# Fitting a minibinder to a FlgD Ig-like domain

A tryptophan sits on a strand of our target, a FlgD Ig-like domain-containing protein from the Bacteroidota/Chlorobiota group. Against it lie the two helices of a 78-residue minibinder. All structures and binding outcomes here are computed predictions, not measurements.

Target sequence: MIRPLPPHRASGAATLLLALATAALGACTPPVGVTDFVIVQGYRVSPTFNAFTQPCTIQYSLDEPALVQIRVVRVDPDGNKELVRQITQERRETAGPRTAAWRGVGPSGLFAPQGEYQIELYARLDGSDRTEAWTLTTIMFRS

Starting binder: MSKARLERILSVLEQQRPMLEQALQNEEERLRRAEASDGAGRAAAVAKSAERIEWQREHLADHQKKYEQVKRELERLQ

A model of the two together, with the target as the first chain:
Amino acid sequence: MIRPLPPHRASGAATLLLALATAALGACTPPVGVTDFVIVQGYRVSPTFNAFTQPCTIQYSLDEPALVQIRVVRVDPDGNKELVRQITQERRETAGPRTAAWRGVGPSGLFAPQGEYQIELYARLDGSDRTEAWTLTTIMFRS
Amino acid sequence: MSKARLERILSVLEQQRPMLEQALQNEEERLRRAEASDGAGRAAAVAKSAERIEWQREHLADHQKKYEQVKRELERLQ
């Protein structure tokens, strides 16, 4: 189950959780002194970039090892989210500072249109379905 | 033991909150500008901003839940 954020409807199974008899009332508490989420800090992307001369740089840090994926999306004229590029598939990363980049290319490998994009980062602890999501905007120029 | 980690997490969450609030304010400002525009594409710009506002509001709510979870755990350990 993919839990993109910011979600139009919350992270994960929100609609079914309203209907379920499951522990929506907080029965899934973490062990003492442990959280069920990873902390992503220092999340930053290039606010603008010229795709002909530089990548969009992506920086973040993890407080613990986590499963991370990064993707580029845009919101279409109807308000729907469109996937432009999966920068990384979900993969295990060690704690500490991390970097990635988007070269402004779309799913075909050609440059995407000039304009505004969102860079989404998703992270979760191994064995947890609590996905942390962070989104920042970049503006791509092609000149 | 775990108290120190929870204290660091709480500090990071407190540091993140103003950034999330600013992101929402920026999208609200963008919506106001889109609503005031007169061009072709006005409806698309409004829809885009409205979707992003919804995302930011959900992110703030989730962030508040995390903050409260960590505070409860710290109180239990004190």

Each variant makes substitutions in the template, the best binder so far, and is compared with it.

## H59M

Would H59M change binding? Binder H59, on helix 2, rests against that tryptophan, W134, and hydrogen-bonds to the backbone of target A133. Yes, predicted binding weakens, and the variant finds no reliable placement. Methionine probably cannot replace the hydrogen bond.

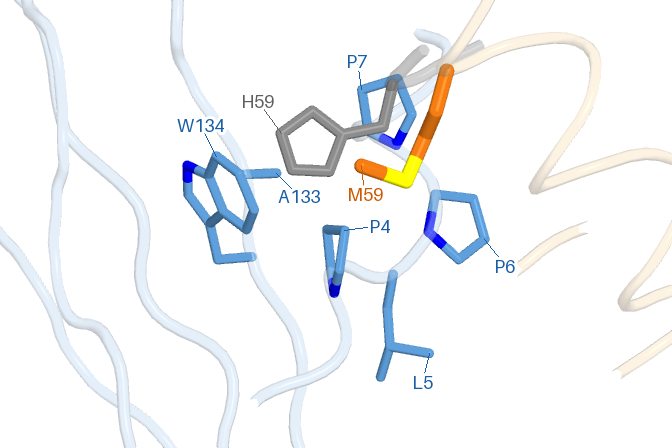
H59M near target A133 and W134, with the old side chain gray, the new one orange and target residues blue. Dashes in these pictures mark polar contacts in a single prediction; the discussion ignores those that don't recur across predictions.

## D62R

Should D62R worry us? On helix 2, D62 forms a salt bridge with target R130 but sits near the like-charged E132. Yes, binding is predicted to worsen. The pose is uncertain, but arginine may simply trade one repulsion for another.

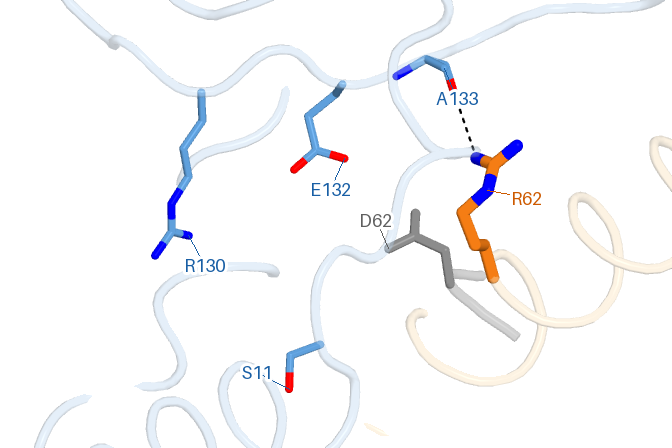
D62R near target R130 and E132.

## R5T

What does R5T do? Early in helix 1, R5 pairs with the target's acidic D63 and E64. The predicted effect is negative, with no dependable pose. Threonine likely lacks the necessary reach and charge.

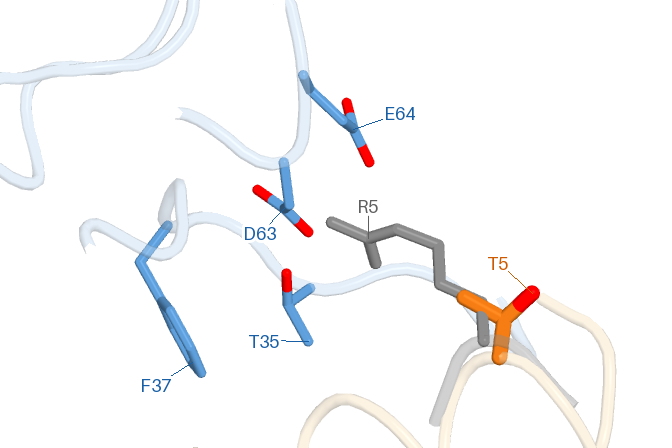
R5T overlaid on the template's pose, near target D63 and E64.

## R30L

Would R30L bind any differently? R30, on helix 1, makes a salt bridge with target E116. Yes, more weakly in the prediction, and its placement is unresolved. Leucine may be a poor match for these polar surroundings.

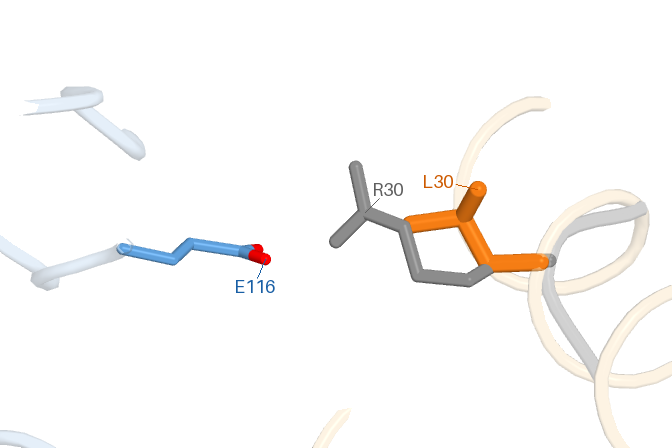
R30L overlaid on the template's pose, near target E116.

## R30M/R52H

Is R30M/R52H a risk? Both arginines, one on each helix, pair with target E116. Yes, computed binding declines, with no settled pose. Removing both charges may leave E116 unpartnered, though neither substitution can be singled out.

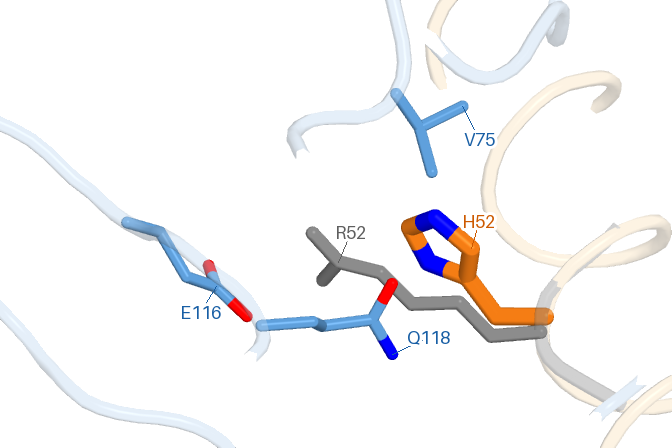
R52H overlaid on the template's pose, near target V75, E116 and Q118.

## L20Y

What is the effect of L20Y? L20 leans from helix 1 onto target W134. Negative, the prediction says, and no trustworthy pose emerges. Tyrosine may be too bulky here.

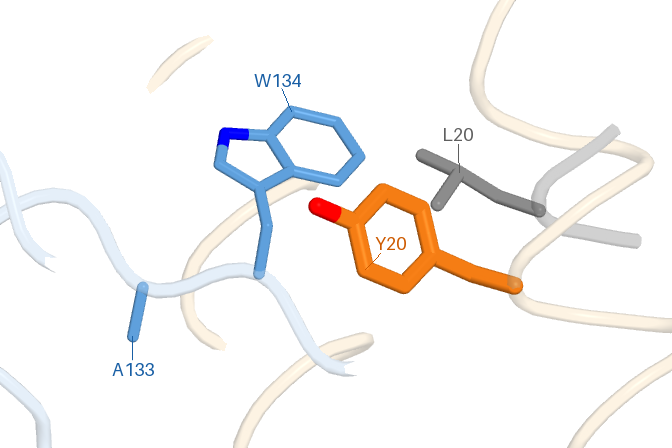
L20Y near target A133 and W134.

## R5S

Does R5S alter binding? It replaces the arginine paired with target D63 and E64. Yes, binding is expected to weaken, and the pose is unclear. Serine and threonine faring alike suggests a need for length or positive charge.

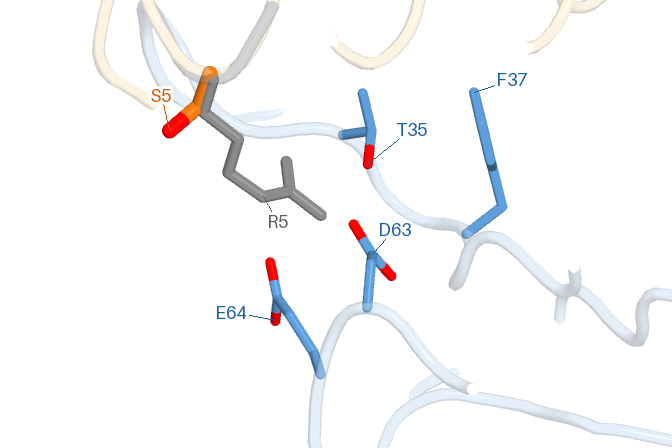
R5S overlaid on the template's pose, near target D63 and E64.

## L13M/Q69H

Could L13M/Q69H do harm? L13, on helix 1, grazes target I39, while Q69, on helix 2, skims target loop residues including D36 and R130. Yes, predicted binding worsens, without a reliable pose. Such light contacts do not explain why.

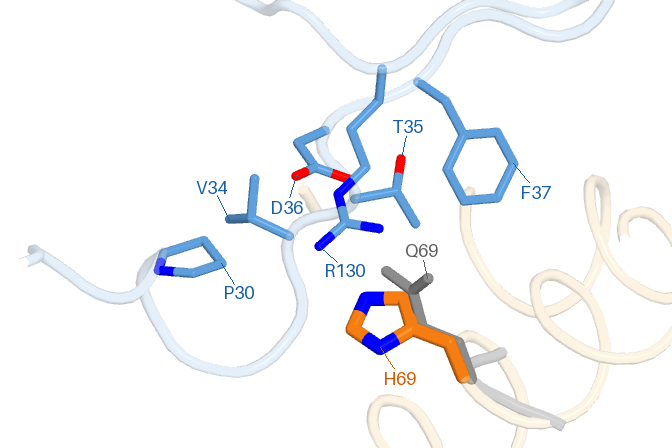
Q69H near target D36, F37 and R130.

## V12L/K66N

How does V12L/K66N affect binding? V12, on helix 1, touches target I39 and Q41; K66, on helix 2, lies against target F37 and forms a salt bridge with E132. Very negatively, by prediction, leaving the pose undetermined. Crowding by leucine or loss of the bridge could be responsible.

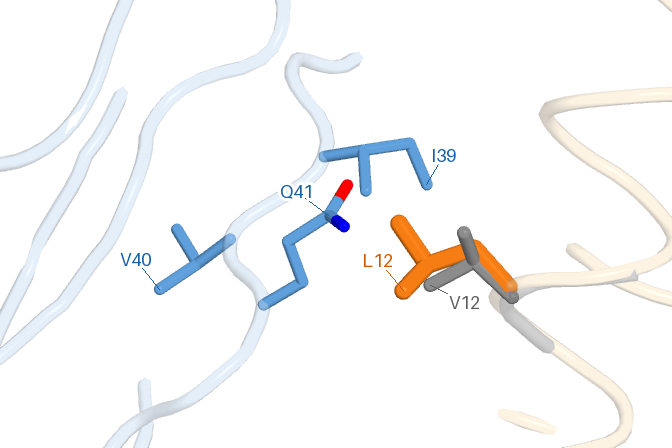
V12L overlaid on the template's pose, near target I39 and Q41.

## K48H/Q69E

Would K48H/Q69E make a difference? K48, on helix 2, rests on target V75, and Q69 brushes target D36 and R130. Yes, predicted binding is much stronger, and this variant becomes the template.

H48 keeps the V75 contact and adds a hydrogen bond to its backbone. E69 forms a salt bridge with R130, despite the nearby negative charge of D36. Either new polar link could explain the gain, since the substitutions arrive together.

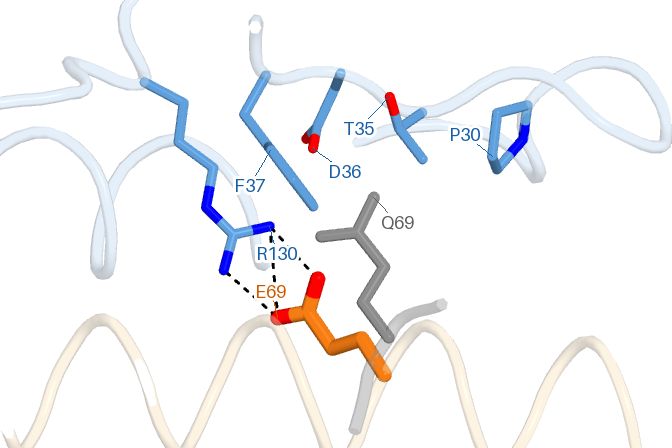
Q69E near target D36 and R130.

## L6E

Is L6E cause for concern? L6, on helix 1, lies against target G33. Yes, modelled binding falls sharply. E6 hydrogen-bonds to the backbone of target T35, but the binder shifts, and its E51 and L77 lose touch with target V75 and V32, respectively. The new bond apparently cannot repay the lost packing.

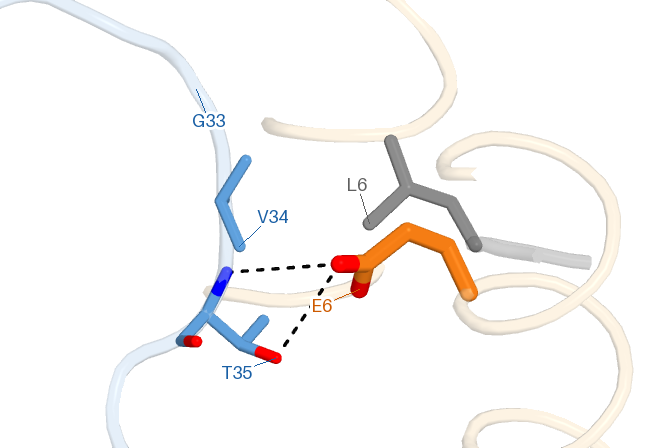
L6E near target G33, V34 and T35.

## W55Y/K66E

What comes of W55Y/K66E? In this template, W55 on helix 2 covers target A133, W134 and T135, while K66 pairs with target E132. The predicted effect is strongly negative, with no credible pose. Tyrosine's smaller ring or repulsion between glutamates might each contribute.

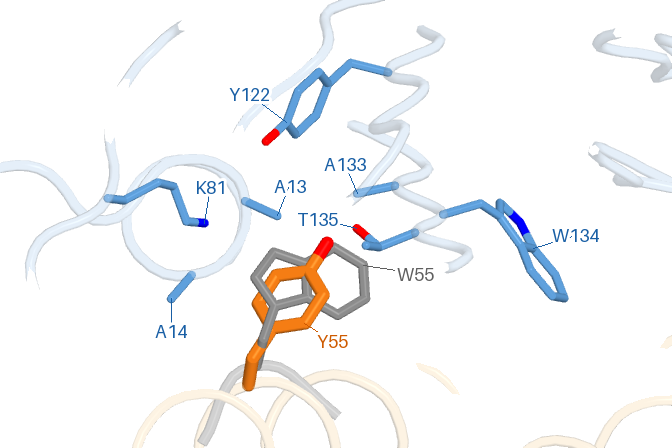
W55Y overlaid on the template's pose, near target A133, W134 and T135.

## E73F

Would E73F change binding? Late in helix 2, E73 only just reaches target V32 and G33. No, predicted binding is essentially the same, so the template stays. F73 settles against target V34 and T35, and binder I9 gains contact with target F37, but binder L77 leaves target V32. The gains and loss may cancel.

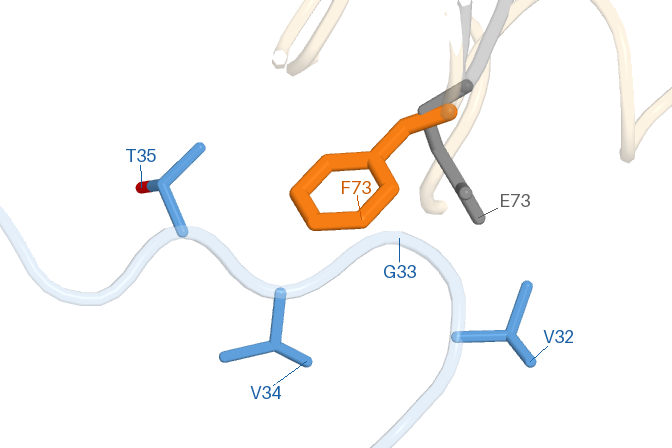
E73F near target V32, G33, V34 and T35.

## K66P/E73K

Should we be wary of K66P/E73K? K66 touches target F37 and R130 and pairs with E132; E73 skirts target V32 and G33. Yes, binding is predicted to be far worse, and the pose is unresolved. Proline removes the salt bridge and probably disturbs helix 2, though E73K may contribute.

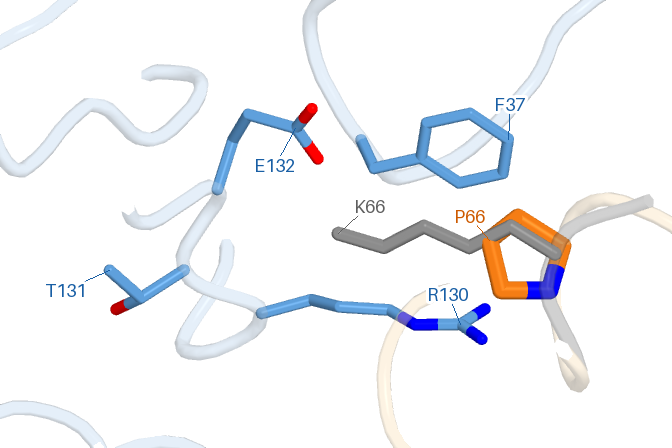
K66P overlaid on the template's pose, near target F37, R130 and E132.

## R52S

What is the effect of R52S? R52, on helix 2, pairs with target E116 and lies against Q118. Strongly positive, the prediction says, making this the new template.

S52 hydrogen-bonds to Q118. Binder E27 and R30 now engage target T137, and binder A47 reaches target P77. Both arginine bridges to E116 disappear, as do the contacts of binder V12 and L13 with target I39. A small side chain plausibly lets the helices settle into a better fit. Evidently the bridges are dispensable in this arrangement, so charge alone may not explain the earlier R30 results.

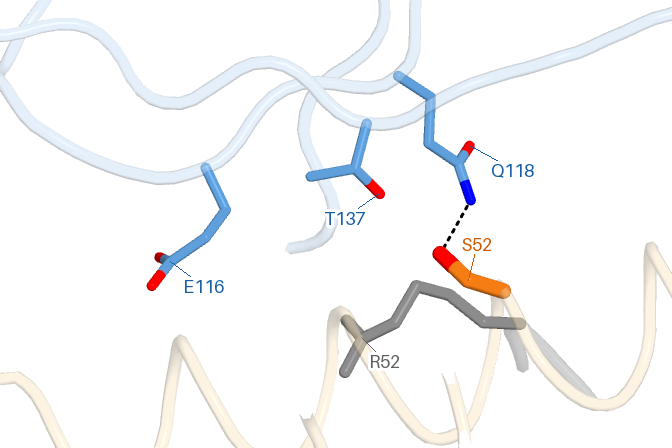
R52S near target E116, Q118 and T137.

## Q16K

Would Q16K bind differently? Q16, on helix 1, hydrogen-bonds to the backbone of target V40 and touches W134. Yes, far more weakly in the prediction. K16 still touches W134 but now bonds with target E132 and the A133 backbone. The binder shifts: its L20 leaves W134, and its S2 and L6 leave target G33. Glutamine's backbone bond probably holds helix 1 in register.

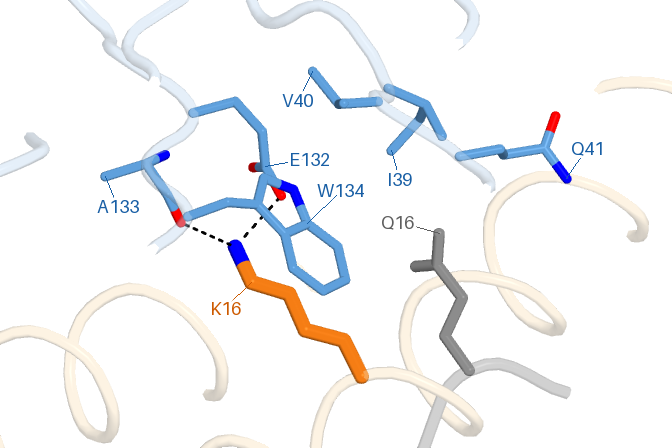
Q16K near target V40, E132, A133 and W134.

## E51H/W55N

Might E51H/W55N damage binding? On helix 2, E51 touches target V75 and K81, and W55 spans target A133 to T135. Yes, computed binding drops steeply. H51 keeps only V75, N55 hydrogen-bonds to target Q118, and the shifted binder loses its E27 and R30 contacts with target T137. Losing tryptophan's broad surface is a plausible cause, but is not isolated.

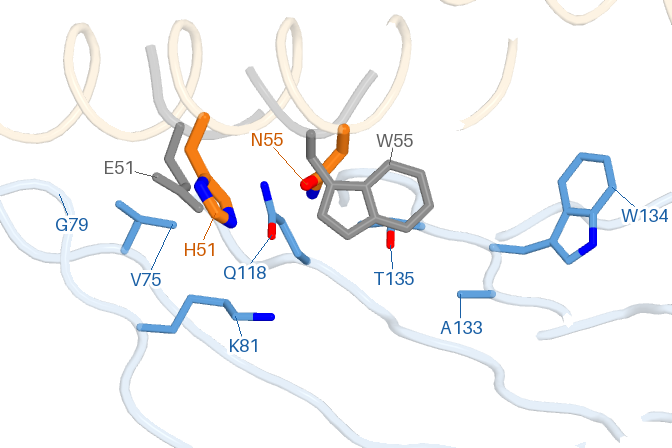
E51H/W55N near target V75, K81, Q118 and W134.

## E27W/K66V

What does E27W/K66V do? E27, on helix 1, hydrogen-bonds to target T137, and K66 meets target F37 and E132. The predicted effect is strongly negative, with no firm pose. Both polar links are given up, and either loss could matter.

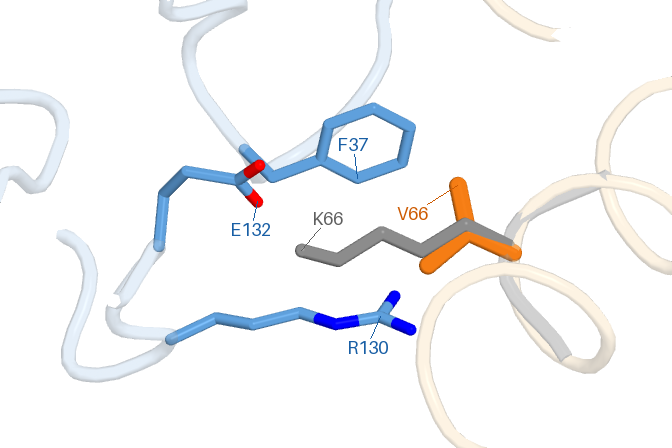
K66V overlaid on the template's pose, near target F37 and E132.

## The resulting design

The best design carries K48H/R52S/Q69E. It is predicted to bind far better than the start, with a confidently modelled interface.

Final binder: MSKARLERILSVLEQQRPMLEQALQNEEERLRRAEASDGAGRAAAVAHSAESIEWQREHLADHQKKYEEVKRELERLQ

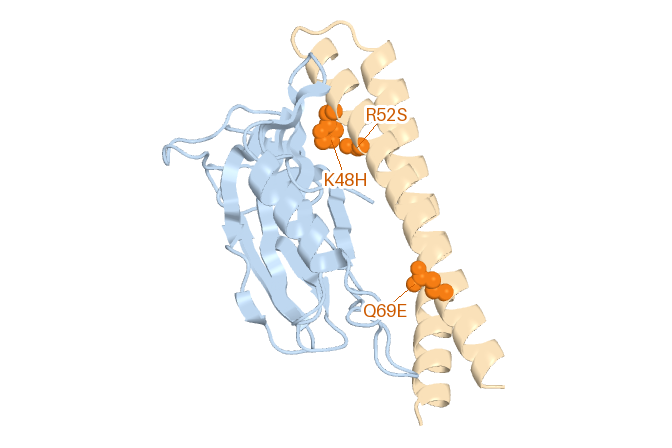
The final complex, with the target pale blue, the binder pale orange and the substituted side chains as orange spheres.

## What this target wants

The predictions favor surrounding target W134 with binder Q16, L20, W55 and H59. Glutamine and histidine add hydrogen bonds to the target backbone, while leucine and tryptophan supply nonpolar surface.

Nearby, they favor a small polar residue at binder position 52, facing target Q118. Binder H48, E27 and R30 gather around target T137 in the final pose, with H48 now hydrogen-bonding there instead of to V75.

Farther out, they favor matched charges: binder R5 with target E64, K66 with E132, and E69 with R130. Every variant replacing W55 or K66 has much weaker predicted binding, though each carries a second substitution. The same caveat applies to the gain with H48 and E69.

The predictions argue against shortening R5, making position 30 nonpolar, enlarging L20, removing the hydrogen bond at 59, or reversing the charge at 62. They also disfavor glutamate at 6 and lysine at 16, whose attractive new bonds come with a shifted binder and lost packing elsewhere.